User: A tyrosine, one of an adjacent pair on a strand, marks this site on the expansin-like EG45 domain of Arabidopsis thaliana Expansin-B6.

The target sequence: GGACGFAVANPPLYGMVSAGGPSVFNNGIGCGTCFQILCNGHPACSRRPITVTITDECPGGPCASEPAHFDLSGKAMGALARPGQGDRLRSAGVLRVYYRRVECLYRRT

The starting minibinder, 66 residues long: NNPLKKDRVRGEPSLKEFIEVLKEIHGEPVKMIEDKERKVLYVIFEDDDGELIPIPLPLNPGDVVN

The two are predicted to dock like this:
Amino acid sequence: GGACGFAVANPPLYGMVSAGGPSVFNNGIGCGTCFQILCNGHPACSRRPITVTITDECPGGPCASEPAHFDLSGKAMGALARPGQGDRLRSAGVLRVYYRRVECLYRRT
Amino acid sequence: NNPLKKDRVRGEPSLKEFIEVLKEIHGEPVKMIEDKERKVLYVIFEDDDGELIPIPLPLNPGDVVN
């Protein structure tokens, strides 16, 4: 799934995916683009960046009103958090993240 | 599902800005290694126990490493 039509659970994505708000999804042009995501403002943050691929559109009003918004998959959320602490990060509500657009570095031969 | 994951960065942050955040988290890097073939900068930190923390940072066109 998702609005981009990718098989998100399979290689090379392995579920490391996110929905993007309008600036990120960009009417579908953002499909398949990759972003590094990093959080530091919560104790459950791993403090190591993760990389996600944009595979879906974020349907919520906040996504439309923000310069950029990411709605991470469950797997990506777990990777953003310290081991075993994904639920703590989810409980934080609004979480401030740093991000940058990057080349996708999937598997190679 | 967490629709409240947001960022508040105005515009796209530079590689330099991202590195400054990592320095705030981990301190000064002990080594940087550029893999020009894969277009990745590895910024290597050392934690308080002496363990190395390699952070891969893919390089975009126009990024400046020096």

How do they meet?

Reply: Binder Phe18, on a helix, lies against target Tyr98, Tyr99 and Leu38, while the binder's fourth strand runs past target Gln36 and Arg100. All structures and changes in binding here come from computation, not measurement. Each variant mutates the baseline, the best binder so far, and is compared with it.

User: With histidine in place of Leu4, methionine in place of Gly11 and glutamine in place of Pro58, does binding go down?

Reply: Yes, predicted binding goes down. On the fourth strand, glutamine gives up proline's packing against target Gln36 and hydrogen-bonds to the Glu103 backbone. The other new residues find no steady partner and the pose shifts, so blame cannot be assigned.

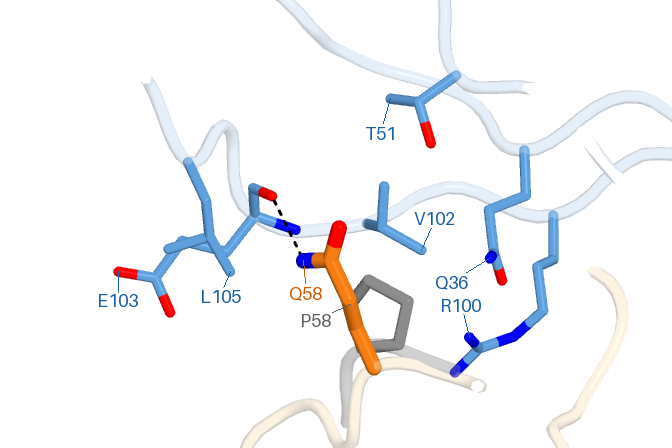
Glutamine (orange) in place of Pro58 (gray), with target residues including Gln36, Arg100 and Glu103 in blue. These views use one predicted model apiece and draw its polar contacts as dashes; the description keeps to bonds found in a majority of the models.

User: Evaluate valine in place of Lys5, lysine in place of Leu15 and tyrosine in place of Leu57.

Reply: Predicted affinity shows no discernible change. The original residues only graze the target. In a different pose, the valine meets target Gly74 and the tyrosine meets Arg100, while the lysine has no stable contact.

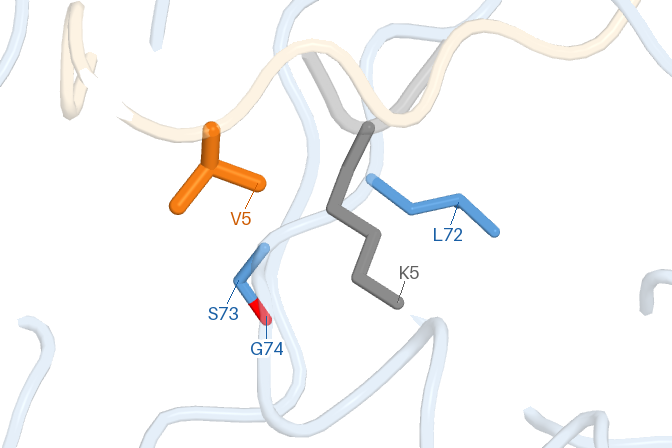
Valine in place of Lys5 near target Leu72, Ser73 and Gly74, with the old binder overlaid on the new pose.

User: What does isoleucine in place of Lys6 do to affinity?

Reply: It raises predicted affinity, and this becomes the baseline. The first-strand lysine only brushes the target, whereas isoleucine nestles against target Phe70, Leu72 and Val97 and makes backbone hydrogen bonds with His69 and Phe70. A branched, nonpolar side chain probably suits both the strand shape and this hydrophobic patch.

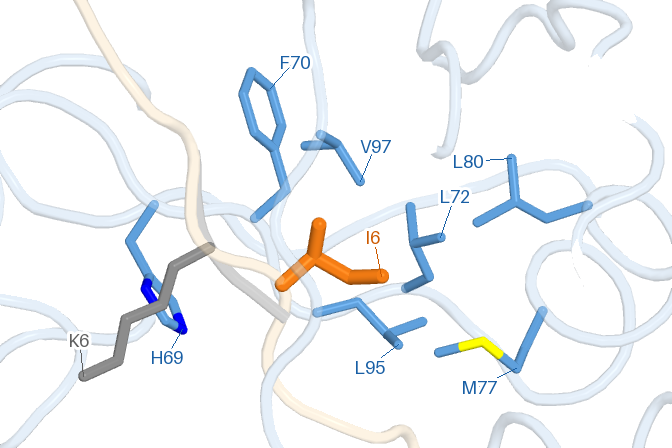
Isoleucine in place of Lys6, with target Phe70, Leu72 and Val97.

User: Is the effect of serine in place of Glu12 positive, negative or null?

Reply: Null, as predicted. This loop position trades its contacts with target Arg101 for packing against Tyr98 and a backbone bond with Tyr99, apparently an even exchange.

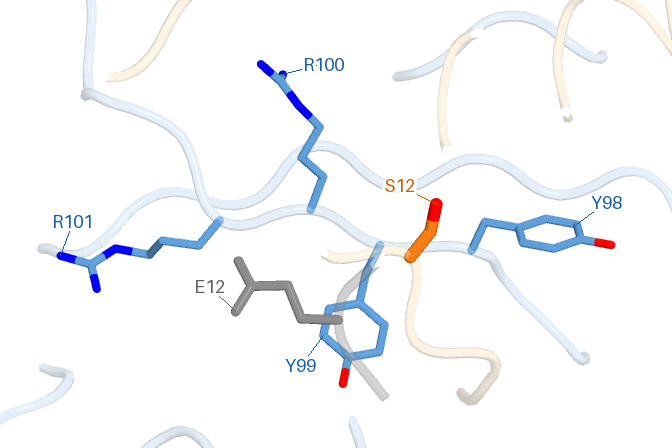
Serine in place of Glu12, with target Tyr98, Tyr99 and Arg101.

User: Does binding drop with leucine in place of Lys5?

Reply: No, computed binding stays level. Lysine lies against target Pro62, His69 and Val94, and leucine against Ile37, Phe70 and Val97. These more hydrophobic surroundings bring no evident benefit.

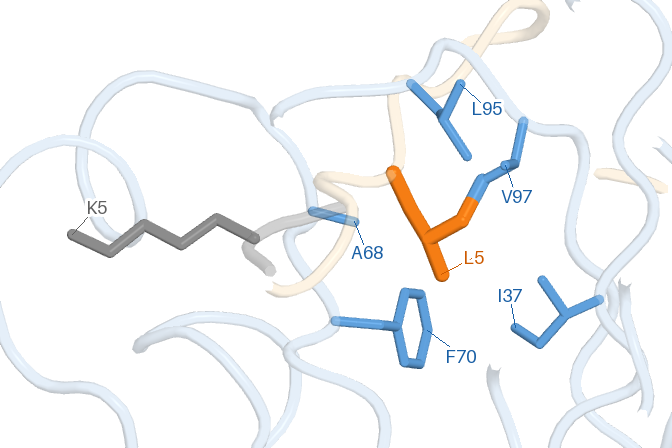
Leucine in place of Lys5 near target Ile37, Phe70 and Val97, with the old binder overlaid on the new pose.

User: Evaluate tyrosine in place of Leu57 alone.

Reply: Predicted affinity decreases sharply, and no reliable binding arrangement emerges. The fourth-strand leucine hardly reaches target Gln36 and Arg100, so its contacts do not explain the loss. The same tyrosine is tolerated in the earlier combination, suggesting that its cost depends on the surrounding sequence or pose.

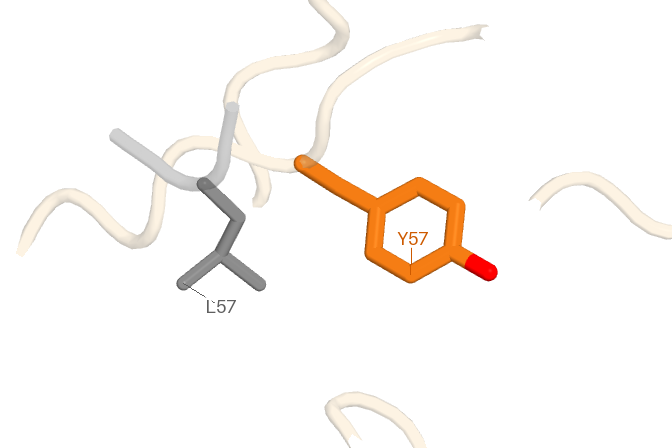
Tyrosine in place of Leu57, with the old binder overlaid on the new pose and no target residue near enough to draw.

User: What do aspartate in place of Glu12, leucine in place of Pro13 and tyrosine in place of His26 do?

Reply: They raise predicted affinity greatly, and all three join the baseline. Where proline rests against target Tyr99, leucine bonds to its backbone and touches Tyr98. Binder Arg10 also gains backbone bonds with target Val97 and Tyr99. Proline lacks an amide hydrogen, so replacing it may help the loop pair with this target strand.

The aspartate retains glutamate's contacts and adds a bond from its backbone to target Tyr99, while the helix tyrosine keeps histidine's contacts with target Arg47. No mutation can take sole credit.

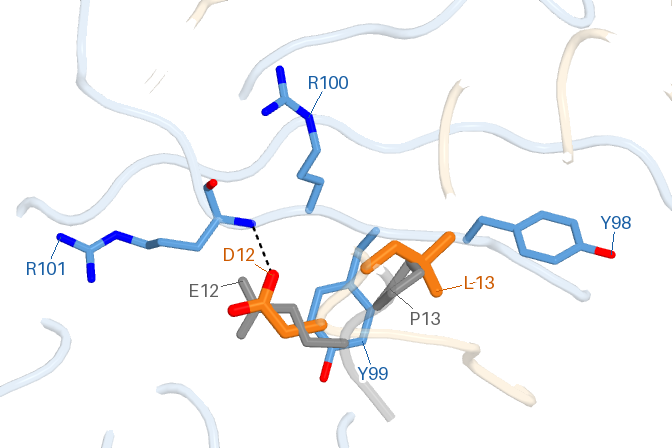
Aspartate in place of Glu12 and leucine in place of Pro13, with target Tyr98, Tyr99 and Arg101.

User: Is the effect of leucine in place of Lys5, aspartate in place of Val9 and arginine in place of Lys39 positive, negative or null?

Reply: Slightly positive in the prediction, and all three carry forward. Leucine turns glancing contacts into packing against target Glu66 and Val94 and a backbone bond with Leu95. That may outweigh losing the loop valine's contacts with target Ala68, Val97 and Tyr99, though the leucine alone is neutral in an earlier baseline. The third-strand arginine stays peripheral.

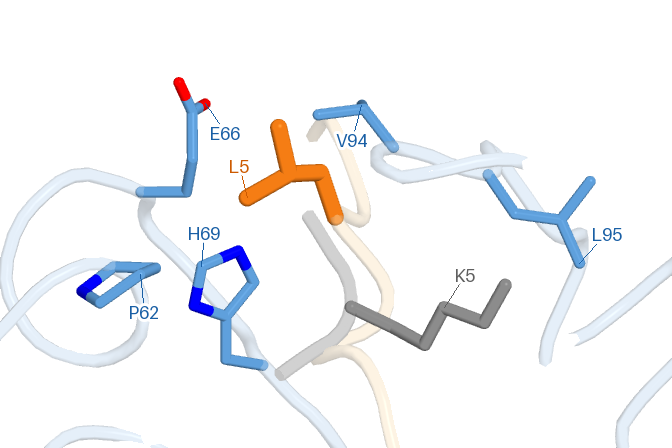
Leucine in place of Lys5 near target Glu66, Val94 and Leu95, with the old binder overlaid on the new pose.

User: Does binding fall with glutamate in place of Ile6, asparagine in place of Arg39 and aspartate in place of Asn60?

Reply: Yes, modelled binding falls. Glutamate forms a salt bridge with target Arg96 but abandons isoleucine's contacts with Phe70 and Tyr99. The loop aspartate pairs with target Arg101 yet sits near the negative Glu103, and the asparagine remains marginal. Lost hydrophobic packing, charge repulsion or both could be responsible.

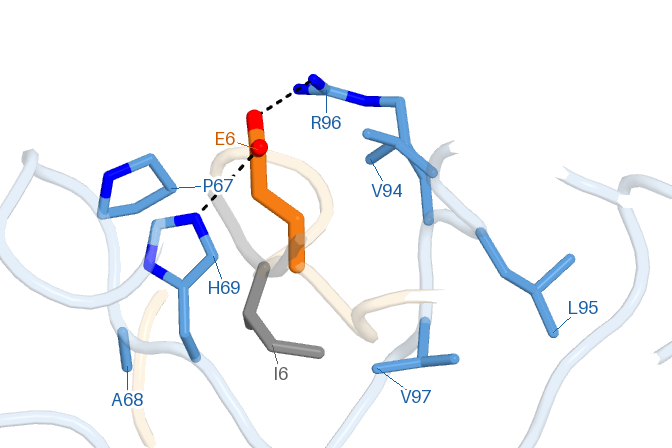
Glutamate in place of Ile6, with target His69, Val94 and Arg96.

User: Evaluate proline in place of Leu4, glycine in place of Arg10 and serine in place of Asp12.

Reply: No discernible effect on affinity is predicted. Proline exchanges leucine's backbone bonds to target His69 and Phe70 for one to Leu95. Glycine loses arginine's contacts along target Arg96 to Tyr99, but serine keeps the bonds to Tyr99 and Arg101, perhaps helping to hold the loop.

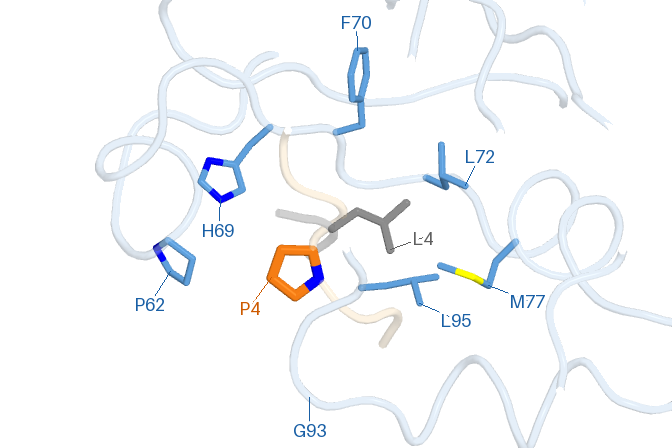
Proline in place of Leu4, with target Pro62, Phe70 and Leu95.

User: What does proline in place of Asn2 do?

Reply: Nothing meaningful; expected affinity holds steady. A hydrogen bond to the target Arg90 backbone disappears and proline only skims Asp71 and Gly93, suggesting that this bond near the binder's tip contributes little.

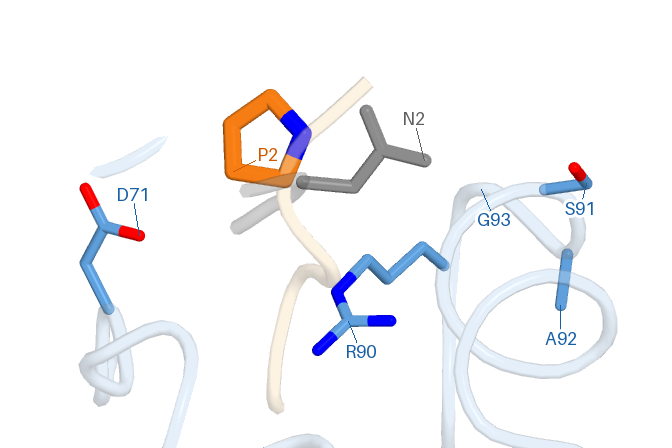
Proline in place of Asn2, with target Asp71, Arg90 and Gly93.

User: Are proline in place of Leu4, methionine in place of Ile25 and glutamate in place of Pro61 together positive, negative or null?

Reply: The predicted effect is null. The new proline moves to target Pro62, Ala68 and Asp71. On the helix, methionine preserves isoleucine's packing against target Leu38 and Asn40, plausibly because it is similarly nonpolar. The loop glutamate meets target Glu103 through a backbone bond instead of packing.

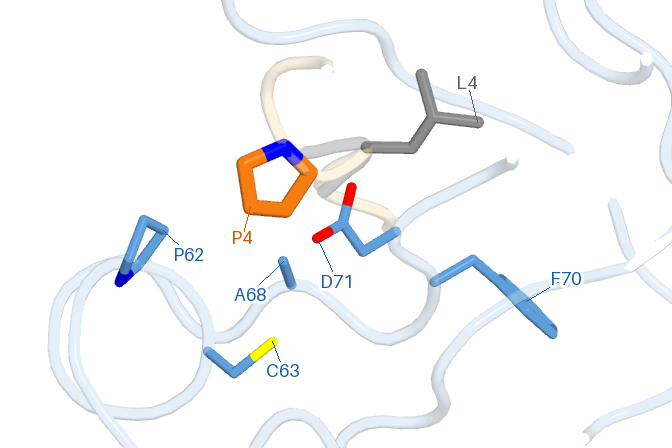
Proline in place of Leu4 near target Pro62, Ala68 and Asp71, with the old binder overlaid on the new pose.

User: Does binding go down with lysine in place of both Leu5 and Ile6, and leucine in place of Arg10?

Reply: No, predicted binding stays level. Neither lysine holds a steady contact, while leucine keeps arginine's packing without placing a positive charge beside target Arg96. The pose shifts, and binder Asp9 forms a salt bridge with that residue. These changes may compensate for losing the isoleucine.

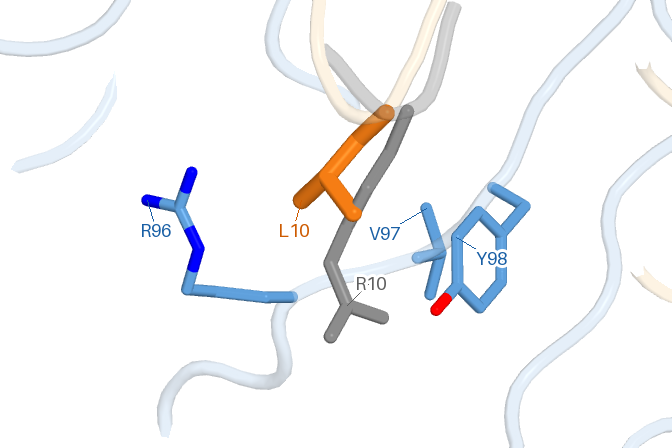
Leucine in place of Arg10, with target Arg96, Val97 and Tyr98.

User: Evaluate glutamine in place of both Leu13 and Tyr26, with threonine in place of Pro61.

Reply: Computed affinity decreases. The glutamines keep their predecessors' hydrogen bonds but lose packing against target Tyr98 and Arg47, respectively. Threonine swaps packing for hydrogen bonds at target Glu103. Polar bonds seem a poor substitute for that packing, although the mutations' effects cannot be separated.

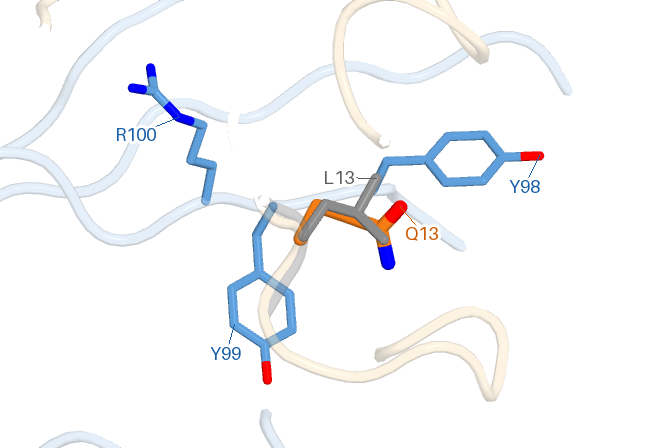
Glutamine in place of Leu13, with target Tyr98, Tyr99 and Arg100.

User: What do tyrosine in place of Leu4, threonine in place of Ile6 and glutamine in place of Leu15 do?

Reply: They lower predicted affinity. Tyrosine newly reaches target Met77 and Leu80, and the helix glutamine settles against Arg100. However, threonine loses isoleucine's contacts with target Ala68 and Phe70, and binder Arg10 stops packing against target Val97 and Tyr98. A hydroxyl in the hydrophobic patch is one possible cause.

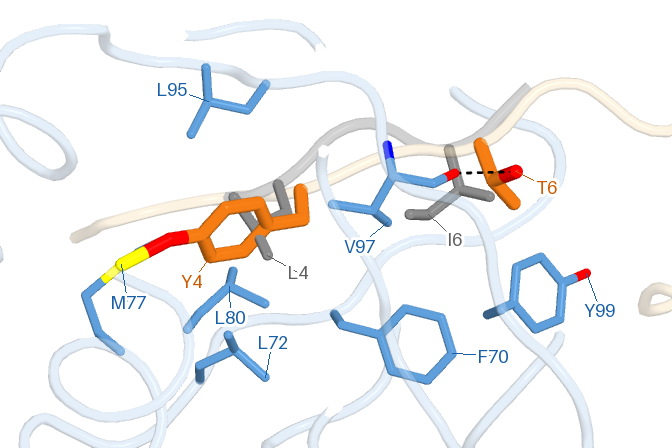
Tyrosine in place of Leu4 and threonine in place of Ile6, with target Phe70, Met77 and Val97.

User: Is tryptophan in place of Arg38 positive, negative or null?

Reply: Null in the prediction. It removes a positive loop charge near target Arg107, but the ring scarcely reaches Leu105, so it probably adds little packing.

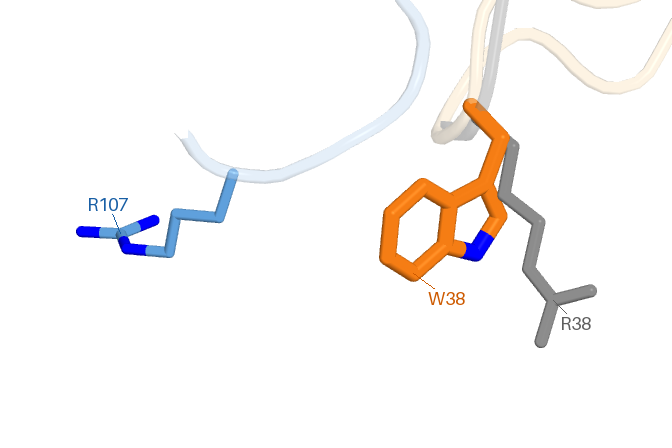
Tryptophan in place of Arg38, with target Arg107.

User: Does binding weaken with glutamate in place of Ile6, methionine in place of Ile25 and aspartate in place of Asn60?

Reply: Yes, it is predicted to weaken. Methionine keeps the same partners, but glutamate again leaves target Phe70 and Tyr99, and aspartate again sits near Glu103. The repeated loss points to the acidic pair without showing which member matters.

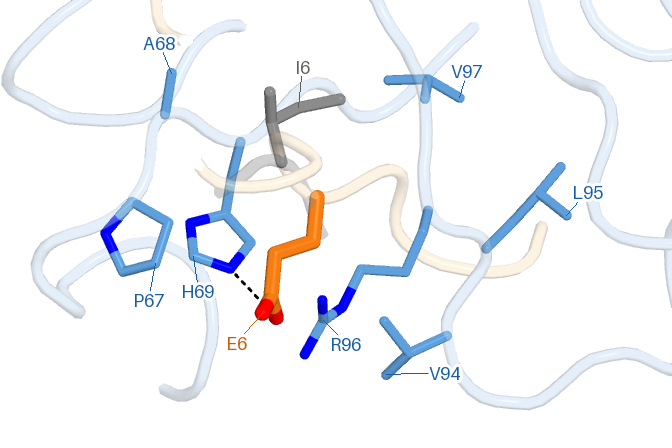
Glutamate in place of Ile6, with target Pro67, His69 and Arg96.

User: Evaluate proline in place of Leu4 alone.

Reply: Modelled affinity is essentially unchanged. Leucine's contacts with target His69, Phe70, Leu72 and Leu95 vanish, and proline finds no lasting replacement. The pose shifts, and a salt bridge from binder Asp9 to target Arg96 may compensate.

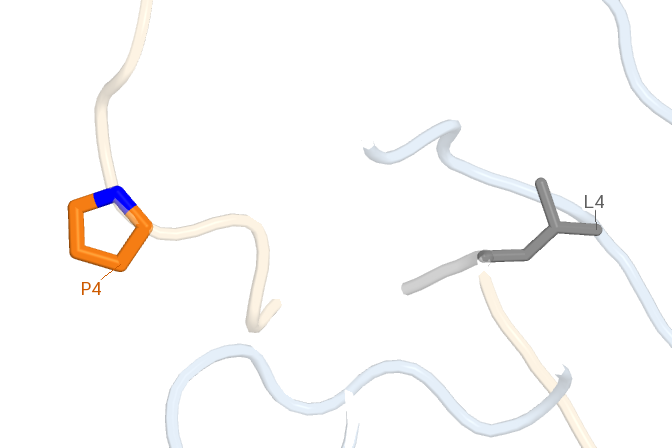
Proline in place of Leu4, with the old binder overlaid on the new pose and no target residue near enough to draw.

User: What does valine in place of Ile6 do?

Reply: Nothing meaningful; predicted affinity holds. Valine loses contact with target Val97 but retains Ala68, Phe70 and Tyr99, so a smaller branched, nonpolar side chain appears sufficient.

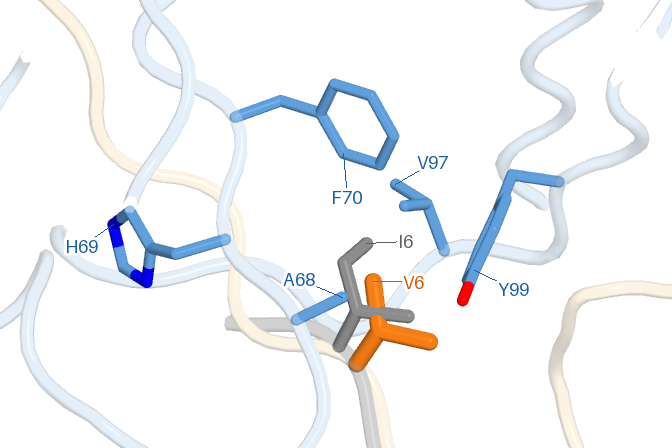
Valine in place of Ile6, with target Ala68, Phe70 and Tyr99.

User: Which design is best overall?

Reply: The baseline carrying Leu5, Ile6, Asp9, Asp12, Leu13, Tyr26 and Arg39. It is predicted to bind far better than the start, with moderate confidence in its modelled interface.

Its sequence: NNPLLIDRDRGDLSLKEFIEVLKEIYGEPVKMIEDKERRVLYVIFEDDDGELIPIPLPLNPGDVVN

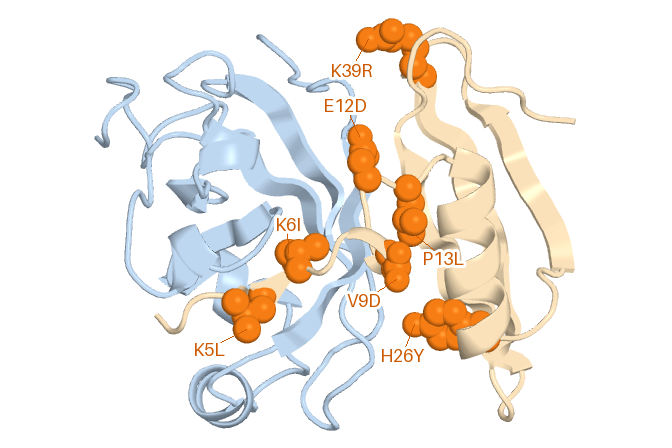
The whole final complex, with the target pale blue, the binder pale orange and side chains that differ from the start as orange spheres.

User: What does this target want from a binder?

Reply: The predictions favor backbone pairing with its strands, supported by nonpolar packing. That means isoleucine or valine at binder position 6, against target Phe70, and a loop following target Val97 to Arg101. Binder Asp12, Leu13 and Tyr26 are favored as a set, with the leucine against target Tyr98 and the tyrosine against Arg47.

The binder's hydrophobic Phe18, Val21, Leu22 and Ile25 cover the area around target Leu38 and Tyr98. Binder Pro58 meets target Val102 and Leu105, and binder Asp63 pairs with target Arg100, though none of these is mutated alone. Binder positions 2, 4 and 38 appear tolerant.

The predictions argue against tyrosine at binder position 57, acidic residues at both 6 and 60, and combinations that surrender packing at 13 and 26. They also caution that an added salt bridge or hydrogen bond need not repay the packing it displaces.